The target is Protein Wnt from Ciona intestinalis.

Target sequence: MSKLFVDAQEFERERRNRVKRRRRKKREINERTVNLSNNKFGREVILANMGKRCRCHGISNSCEAMTCWRTLPSFRKVGEILKQSYDNAVQVHVVKKYGRYILRPRNRERHSVGHRFLSFLRMSSDFCATTGRTCEPDKTGPNGCDEMCCERGYVIKTRHVTTKCGCTFTWCCNVTCHACNETRIEHVCL

Starting binder: MKHKLTDKQLLDALIDALGFMDELEEEMLSEAKDEEDREEIEKEIDEIYDEASEFIKEFEASL

Folding the sequences together gives this model.
């Protein structure tokens, strides 16, 4: 009896270990795919912002002949473009098609096809420090539960709020109000 | 400021961009017709790397 129970626990542990190893390998592939895409985006920014410089040759600098070469953009220009793209980055997931890994936006409705962007898989830990915050379950964007809670989920909390209601004017200048209880539903990030 | 990507991810992209600029240096030098052209190209490259070093230091200090 106890040996069969121990063997069953060992099989379940081995199953969990295989799942953890597969998740780690998939995470590594996904992260690599995103990093390569972001690096390619940065390199394309450099190529698109290269300039041209020419130097005149000839007697008395008359520009009878001209040598031209491509010039690098200033690194500050490239860095500012990357910083702007960082603020507008798109959350993606990785799909395998035709033996290749491709990035797909998680929210296709919010992102144009054909534009280049920086990509991320998961929100940063600083962005996701939202435990205890109230969120809206049906909204997209920063106040939506999916984005705010970073896939940790939320709980539904019922709040009872006492308000004044049914106010009536009585007997020359008296205002009488009832105490009314309202039930409000809040969604709170875990 | 909290961002969707980590600051490390942005720094890694900046460093890769700088490494790619280093790879482009040989292509720029191959376009030179004489030694004066090469000296001008090398001077421009040195100025860009000095600027990049300063930008990365500023970024790291802001983390």
């Amino acid at each position: 009896m106890s040996k069969l129970f121990v063997d069953a626990q060992e099989f379940e542990r081995e199953r969990r270990n295989r799942v953890k190893r597969r998740r780690r390998k998939k995470r590594e592939i996904n992260e690599r795919t995103v990093n390569l895409s972001n690096n390619k985006f940065g390199r394309e920014v450099i190529l698109a912002n290269m300039g041209k410089r020419c130097r005149c040759h000839g007697i008395s600098n008359s520009c009878e002949a001209m040598t031209c070469w491509r010039t690098l953009p200033s690194f500050r220009k490239v860095g500012e473009i990357l910083k702007q793209s960082y603020d507008n980055a798109v959350q993606v997931h990785v799909v395998k098609k035709y033996g290749r890994y491709i990035l797909r936006p998680r929210n296709r409705e919010r992102h144009s096809v054909g534009h280049r962007f920086l990509s991320f898989l998961r929100m940063s830990s600083d962005f996701c420090a939202t435990t205890g915050r109230t969120c809206e379950p049906d909204k997209t964007g920063p106040n939506g539960c999916d984005e705010m809670c970073c896939e940790r989920g939320y709980v539904i909390k019922t709040r009872h709020v006492t308000t004044k209601c049914g106010c009536t004017f009585t007997w020359c200048c008296n205002v009488t109000c009832h105490a009314c209880n309202e039930t409000r539903i809040e969604h709170v990030c875990l | 400021m909290k961002h969707k990507l980590t600051d490390k991810q942005l720094l890694d992209a900046l460093i890769d961009a700088l490494g790619f600029m280093d790879e482009l240096e040989e292509e720029m030098l191959s376009e030179a017709k004489d030694e004066e052209d090469r000296e001008e190209i090398e001077k421009e490259i040195d100025e860009i790397y000095d600027e990049a070093s300063e930008f990365i230091k500023e970024f790291e200090a802001s983390l």

All structures and binding changes here were predicted by a computational model, not measured.

## Variant 1: three glutamates

In p.Glu31Phe + p.Glu40Arg + p.Glu51Arg, the binder gave up glutamates that had hydrogen-bonded to the target's Arg70 backbone, paired with its Arg53, and contacted its Phe75 and Arg76, respectively. Predicted affinity was severely compromised. No reliable complex emerged, perhaps because the new arginines faced an already positive surface.

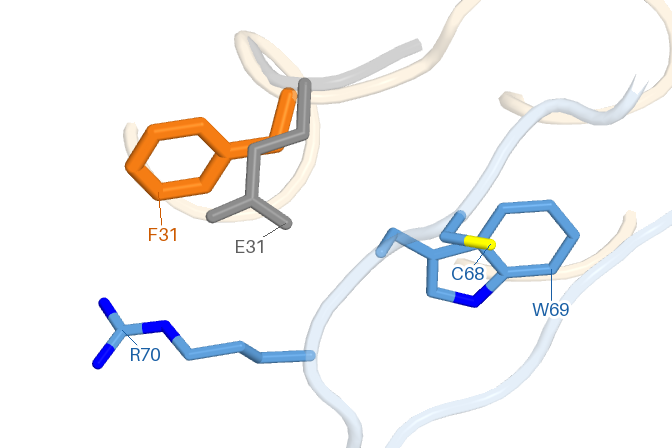
Close-up of p.Glu31Phe overlaid on the earlier pose, with the old side chain gray, the new one orange, and target Trp69 and Arg70 blue. Throughout, dashed lines are the polar contacts of just the one model drawn; a bond that most other predictions lack is treated as absent in the text.

## Variant 2: positions 40 and 48

Before p.Glu40Phe + p.Ile48Val, the binder's Glu40 touched target Arg53 and Trp69, and its Ile48 touched Leu72. No real effect on affinity was expected, and neither swap was kept. Valine still reached Leu72, while phenylalanine lay against Arg53, Arg55 and Trp69, possibly offsetting the lost salt bridge.

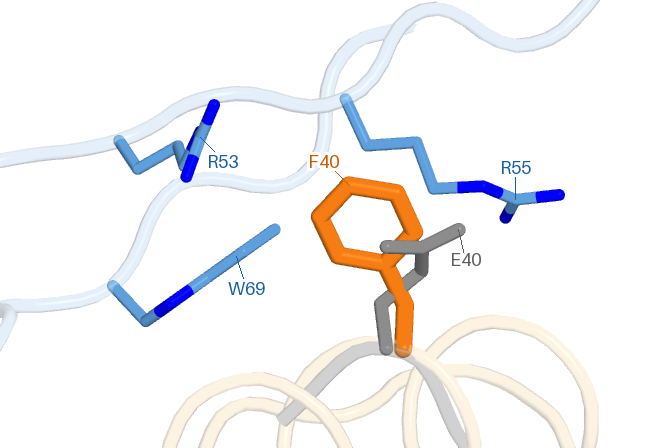
p.Glu40Phe with target Arg53, Arg55 and Trp69.

## Variant 3: two leucines

The pair p.Phe20Leu + p.Glu40Leu revisited position 40 and replaced a first-helix ring resting on target Arg43, Ile46 and Leu47. Relative to the starting design, the predicted binding was poorer. Leu20 fell short of target Leu47, and Leu40 kept only Trp69. Since position 40 had just tolerated losing its charge, the missing ring was the likelier cause.

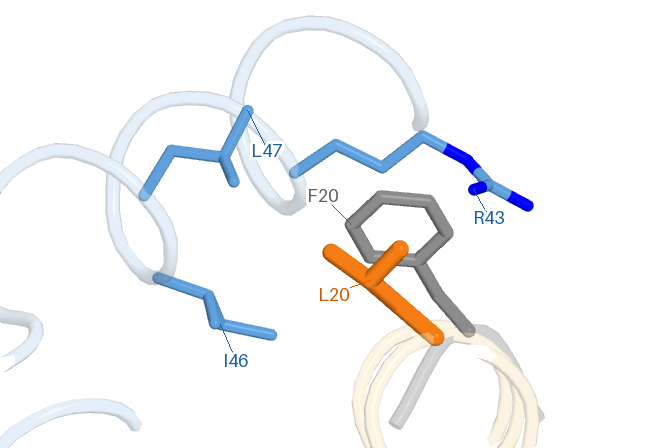
p.Phe20Leu with target Arg43, Ile46 and Leu47.

## Variant 4: positions 2, 14 and 36

Next came p.Lys2Arg + p.Leu14Ser + p.Glu36Lys. The binder's Lys2 had touched target Asp126 and Phe127, Leu14 had covered Phe75 and Leu82, and Glu36 had paired with Arg55. After these swaps, modelled affinity was lower. Ser14 left the greasy patch, Lys36 lost the salt bridge, and Arg2 sat near the target's like-charged Arg133. Any of these could have contributed.

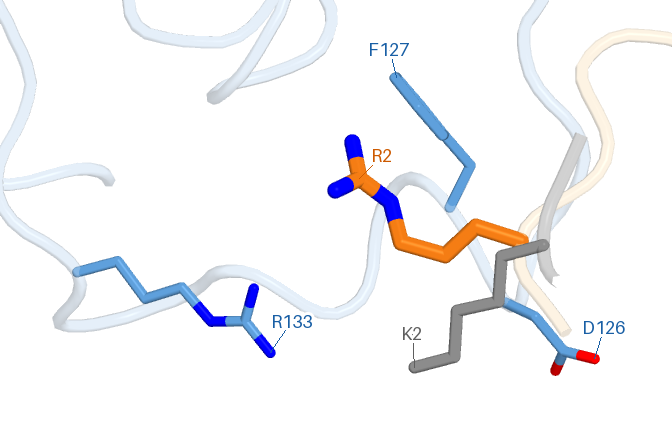
p.Lys2Arg with target Asp126, Phe127 and Arg133.

## Variant 5: positions 2 and 17

With p.Lys2Pro + p.Ala17Ser, the same lysine changed alongside an alanine that only grazed target Ile46, Phe75, Val78 and Leu82. This made for an essentially unchanged binder in the prediction, and was not retained. Proline preserved the Asp126 and Phe127 contacts, and serine seemed too small to engage the target either.

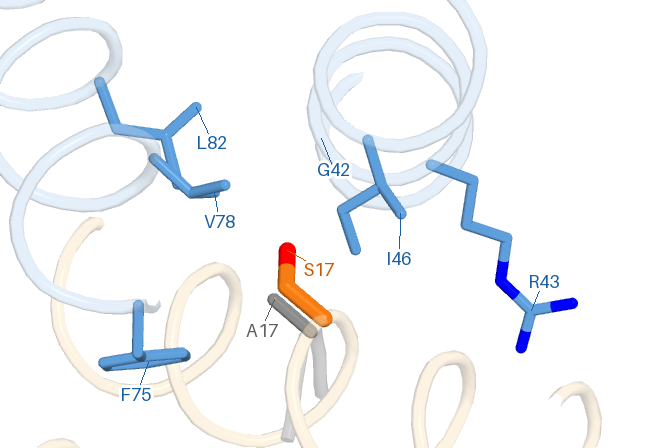
p.Ala17Ser with target Ile46, Phe75, Val78 and Leu82.

## Variant 6: two tyrosines and a proline

Besides altering Ala17, p.His3Tyr + p.Ala17Pro + p.Phe55Tyr replaced a histidine touching target Tyr86, Asp87 and Ser124, and a phenylalanine against Phe75, Arg76 and Gly79. Computed affinity was badly compromised, with no trustworthy pose. Proline, which disrupts a helix's backbone hydrogen bonds, was a plausible but unproven culprit.

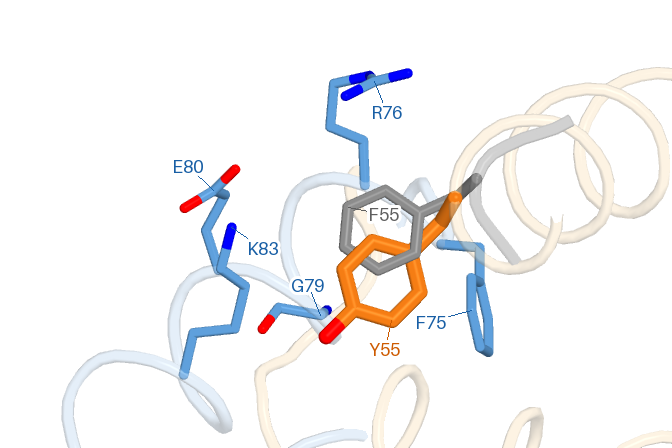
p.Phe55Tyr overlaid on the earlier pose, with target Phe75, Arg76 and Gly79.

## Variant 7: positions 3 and 28

In p.His3Asp + p.Met28Leu, that histidine changed along with a first-helix methionine touching target Leu72. The predicted effect on affinity was beneficial, and this became the best design so far. Leu28 reached both Arg70 and Leu72, suggesting a snugger fit. Asp3 touched only Ser124, and the binder's N-terminal loop lost other contacts, so its role was unclear.

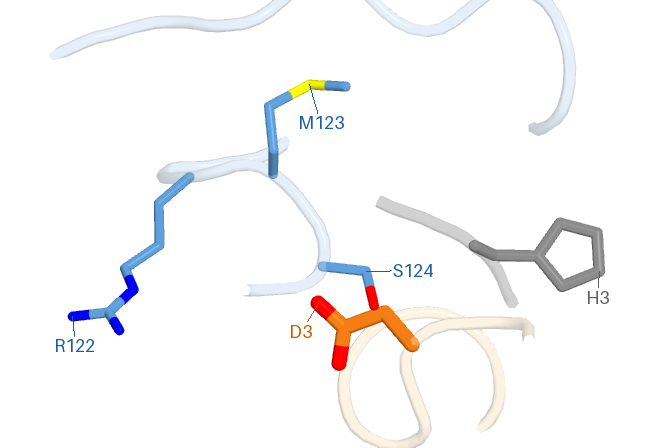
p.His3Asp with target Arg122, Met123 and Ser124, the old binder overlaid on the new pose.

## Variant 8: positions 6 and 52

The swaps p.Thr6Met + p.Ala52Leu enlarged binder residues that sat against target Tyr86 and Phe75, respectively. Relative to the best design so far, this was a far poorer predicted binder. Its placement was uncertain, but either bulkier side chain may have crowded a close fit.

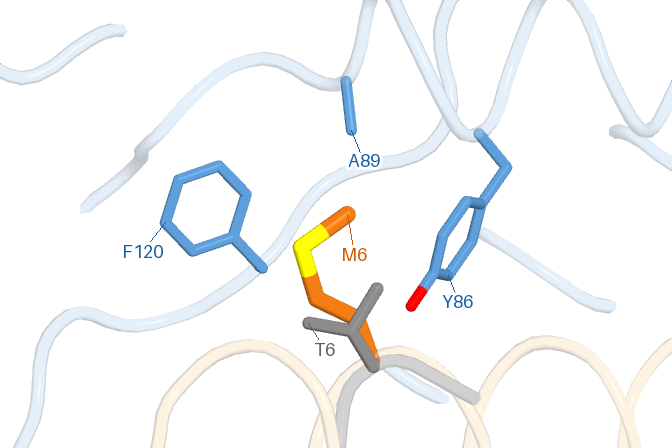
p.Thr6Met with target Tyr86, Ala89 and Phe120.

## Variant 9: the N-terminal loop

Before p.Asp3Asn + p.Thr6Ser, these binder residues touched target Ser124 and Tyr86. Afterwards, expected affinity was about the same, and the pair was dropped. Both new residues, along with the binder's Leu5, contacted Tyr86, yet the extra interactions brought no evident gain.

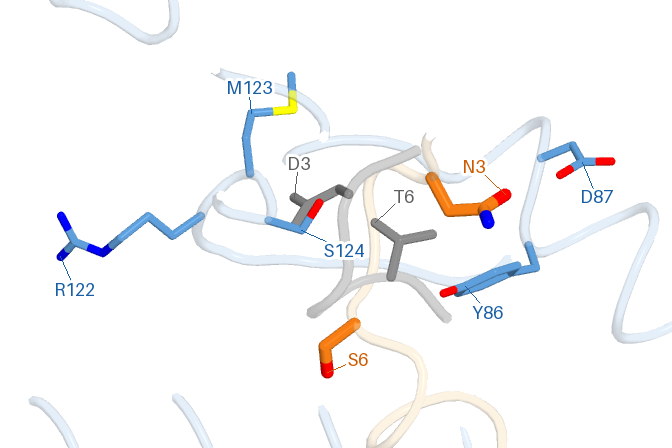
p.Asp3Asn + p.Thr6Ser with target Tyr86, Asp87 and Ser124.

## Variant 10: around target Phe75

Both binder residues replaced in p.Leu14Met + p.Ile56Glu had leaned on the target's Phe75. The model made this a worse binder. Met14 held the contact, but Glu56 found no stable partner, suggesting that a charge was a poor substitute for hydrocarbon beside this ring.

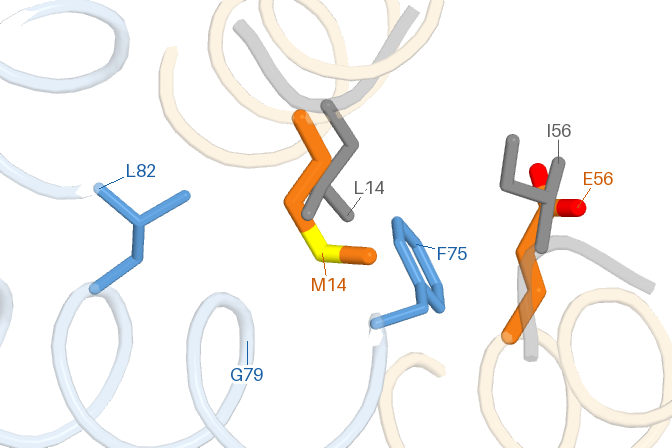
p.Leu14Met + p.Ile56Glu with target Phe75, Gly79 and Leu82.

## Variant 11: positions 13 and 48

In p.Ala13Leu + p.Ile48Val, the binder's alanine had scarcely reached target Asn39 and Leu82, while its isoleucine touched Leu72. Predicted affinity improved, and both swaps were carried forward. Leu13 extended to target Asn38, Leu82 and Leu118, and Val48 kept Leu72. Filling space at 13 probably helped, though it was never tested alone.

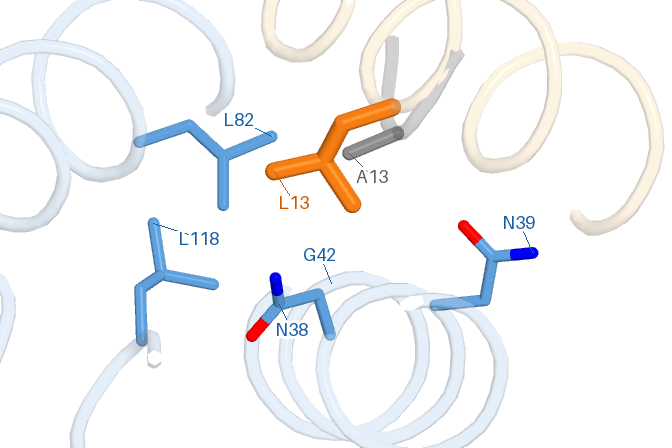
p.Ala13Leu with target Asn38, Leu82 and Leu118.

## Variant 12: acids to amides

The pair p.Glu27Gln + p.Glu44Asn removed the binder's salt bridges from these positions to target Arg70 and Arg53, plus a hydrogen bond to Trp69. Little effect on affinity was expected, so the best design so far stood. Gln27 only brushed Arg70, but Asn44 touched Thr71 and hydrogen-bonded to the Leu72 backbone, perhaps compensating.

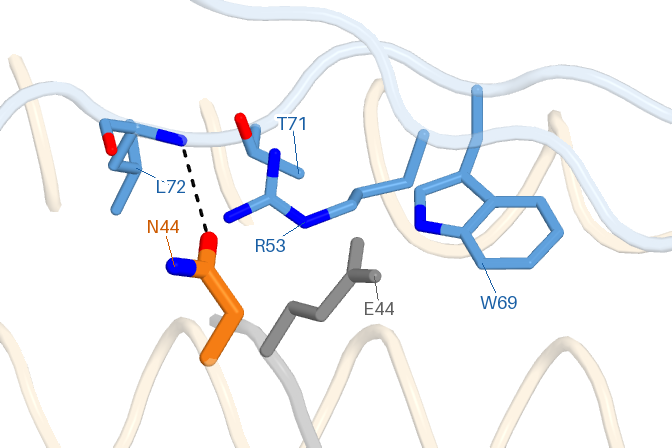
p.Glu44Asn with target Arg53, Trp69, Thr71 and Leu72.

## Variant 13: positions 2 and 40

Going into p.Lys2Arg + p.Glu40Asn, the binder's Lys2 paired with target Asp87, and Glu40 still met Arg53 and Trp69. The result was an equivalent predicted binder, which was set aside. Arg2 touched Met123 and Asn40 retained Trp69, suggesting that neither salt bridge was essential.

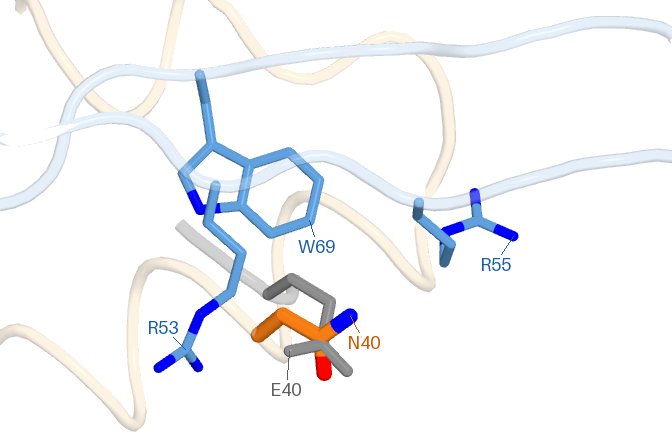
p.Glu40Asn with target Arg53, Arg55 and Trp69.

## Variant 14: positions 21 and 28

The swaps p.Met21Trp + p.Leu28Asn replaced a methionine nestled among target Ile46, Leu72, Pro73 and Phe75, and a leucine on Met50, Arg70 and Leu72. Computed affinity was much lower. Trp21 touched only Leu72, Asn28 shifted to Trp69 and the Arg70 backbone, and the binder's Glu27 and Glu31 lost Arg70. A bulky ring and a polar amide probably suited this hydrophobic surface poorly.

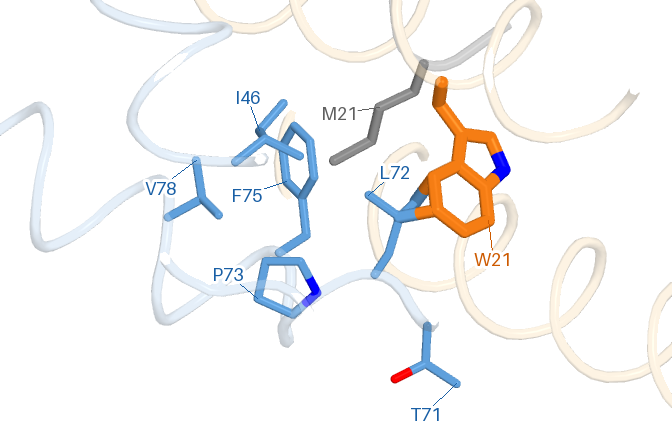
p.Met21Trp with target Ile46, Leu72, Pro73 and Phe75.

## Variant 15: positions 10, 17 and 40

Before p.Leu10Gln + p.Ala17Met + p.Glu40Phe, the binder's Leu10 touched target Leu82 and Tyr86, Ala17 skimmed Ile46 and Phe75, and Glu40 met Arg53 and Trp69. The trio made for a better predicted binder and became the best design so far. Gln10 kept Tyr86, Phe40 kept Trp69, and Met17 reached Gly42, Ile46 and Leu82. Methionine filling a gap was a plausible reason, although the binder's Leu13 lost Asn38 and Leu82, and no swap was isolated.

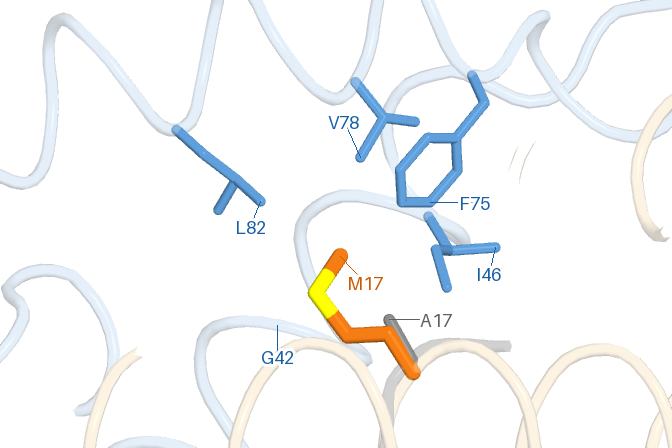
p.Ala17Met with target Gly42, Ile46 and Leu82.

## Variant 16: positions 13, 33 and 51

In p.Leu13Lys + p.Lys33Arg + p.Glu51Gln, the old binder residues had touched target Leu118, Thr67 and Phe75, respectively. Predicted affinity was heavily compromised, and the model could not settle on a complex. A lysine near hydrophobic target residues may have been costly, but the other swaps could share the blame.

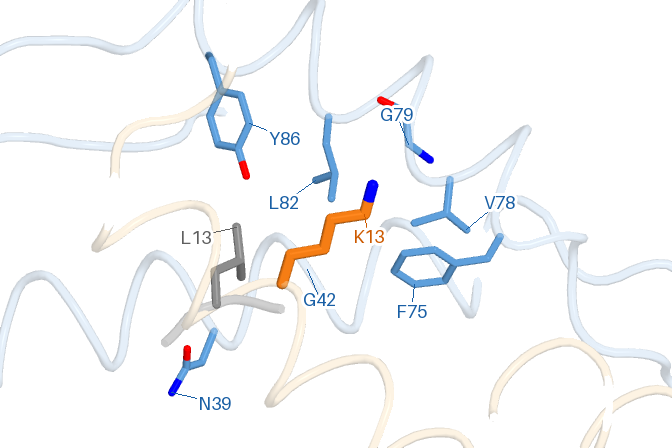
p.Leu13Lys overlaid on the earlier pose, with target Phe75, Val78, Leu82 and Tyr86.

## What this target wants

Variant 15 was the overall best, with a confidently modelled interface and far better predicted binding than the start. It carried p.His3Asp + p.Leu10Gln + p.Ala13Leu + p.Ala17Met + p.Met28Leu + p.Glu40Phe + p.Ile48Val.

Final binder: MKDKLTDKQQLDLLIDMLGFMDELEEELLSEAKDEEDREFIEKEIDEVYDEASEFIKEFEASL

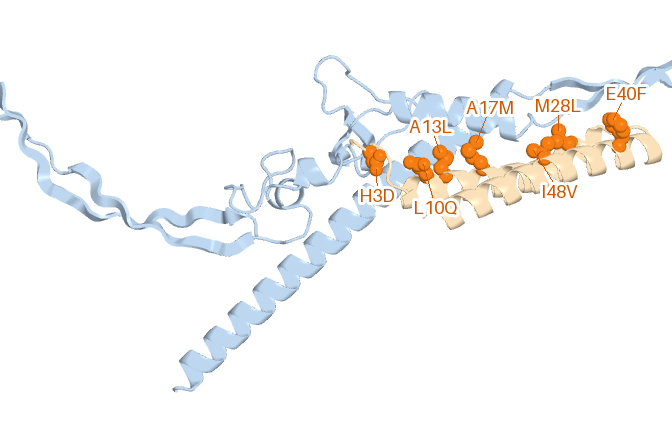
The final complex, with the target pale blue, the binder pale orange, and side chains that differ from the start as orange spheres.

The predictions favor hydrophobic side chains along the binder's first helix: leucine at 13 and 28, methionine at 17 and 21, and phenylalanine at 20. Together these covered target Ile46, Leu47, Met50, Leu72, Leu82 and Leu118. On the second helix, Val48 met target Leu72, and Ala52 and Phe55 met Phe75.

Binder acids such as Asp16, Glu31, Glu36 and Asp37 complemented target Arg43, Arg70 and Arg55, though some salt bridges appeared dispensable. Position 40 accepted glutamate, asparagine or phenylalanine against target Trp69.

Because swaps always came in groups, the warnings are inferences. The predictions argue against positive charges facing the target's arginines, polar or charged residues at binder positions 13, 14, 28 and 56, a mid-helix proline, and extra bulk at 6, 21 or 52.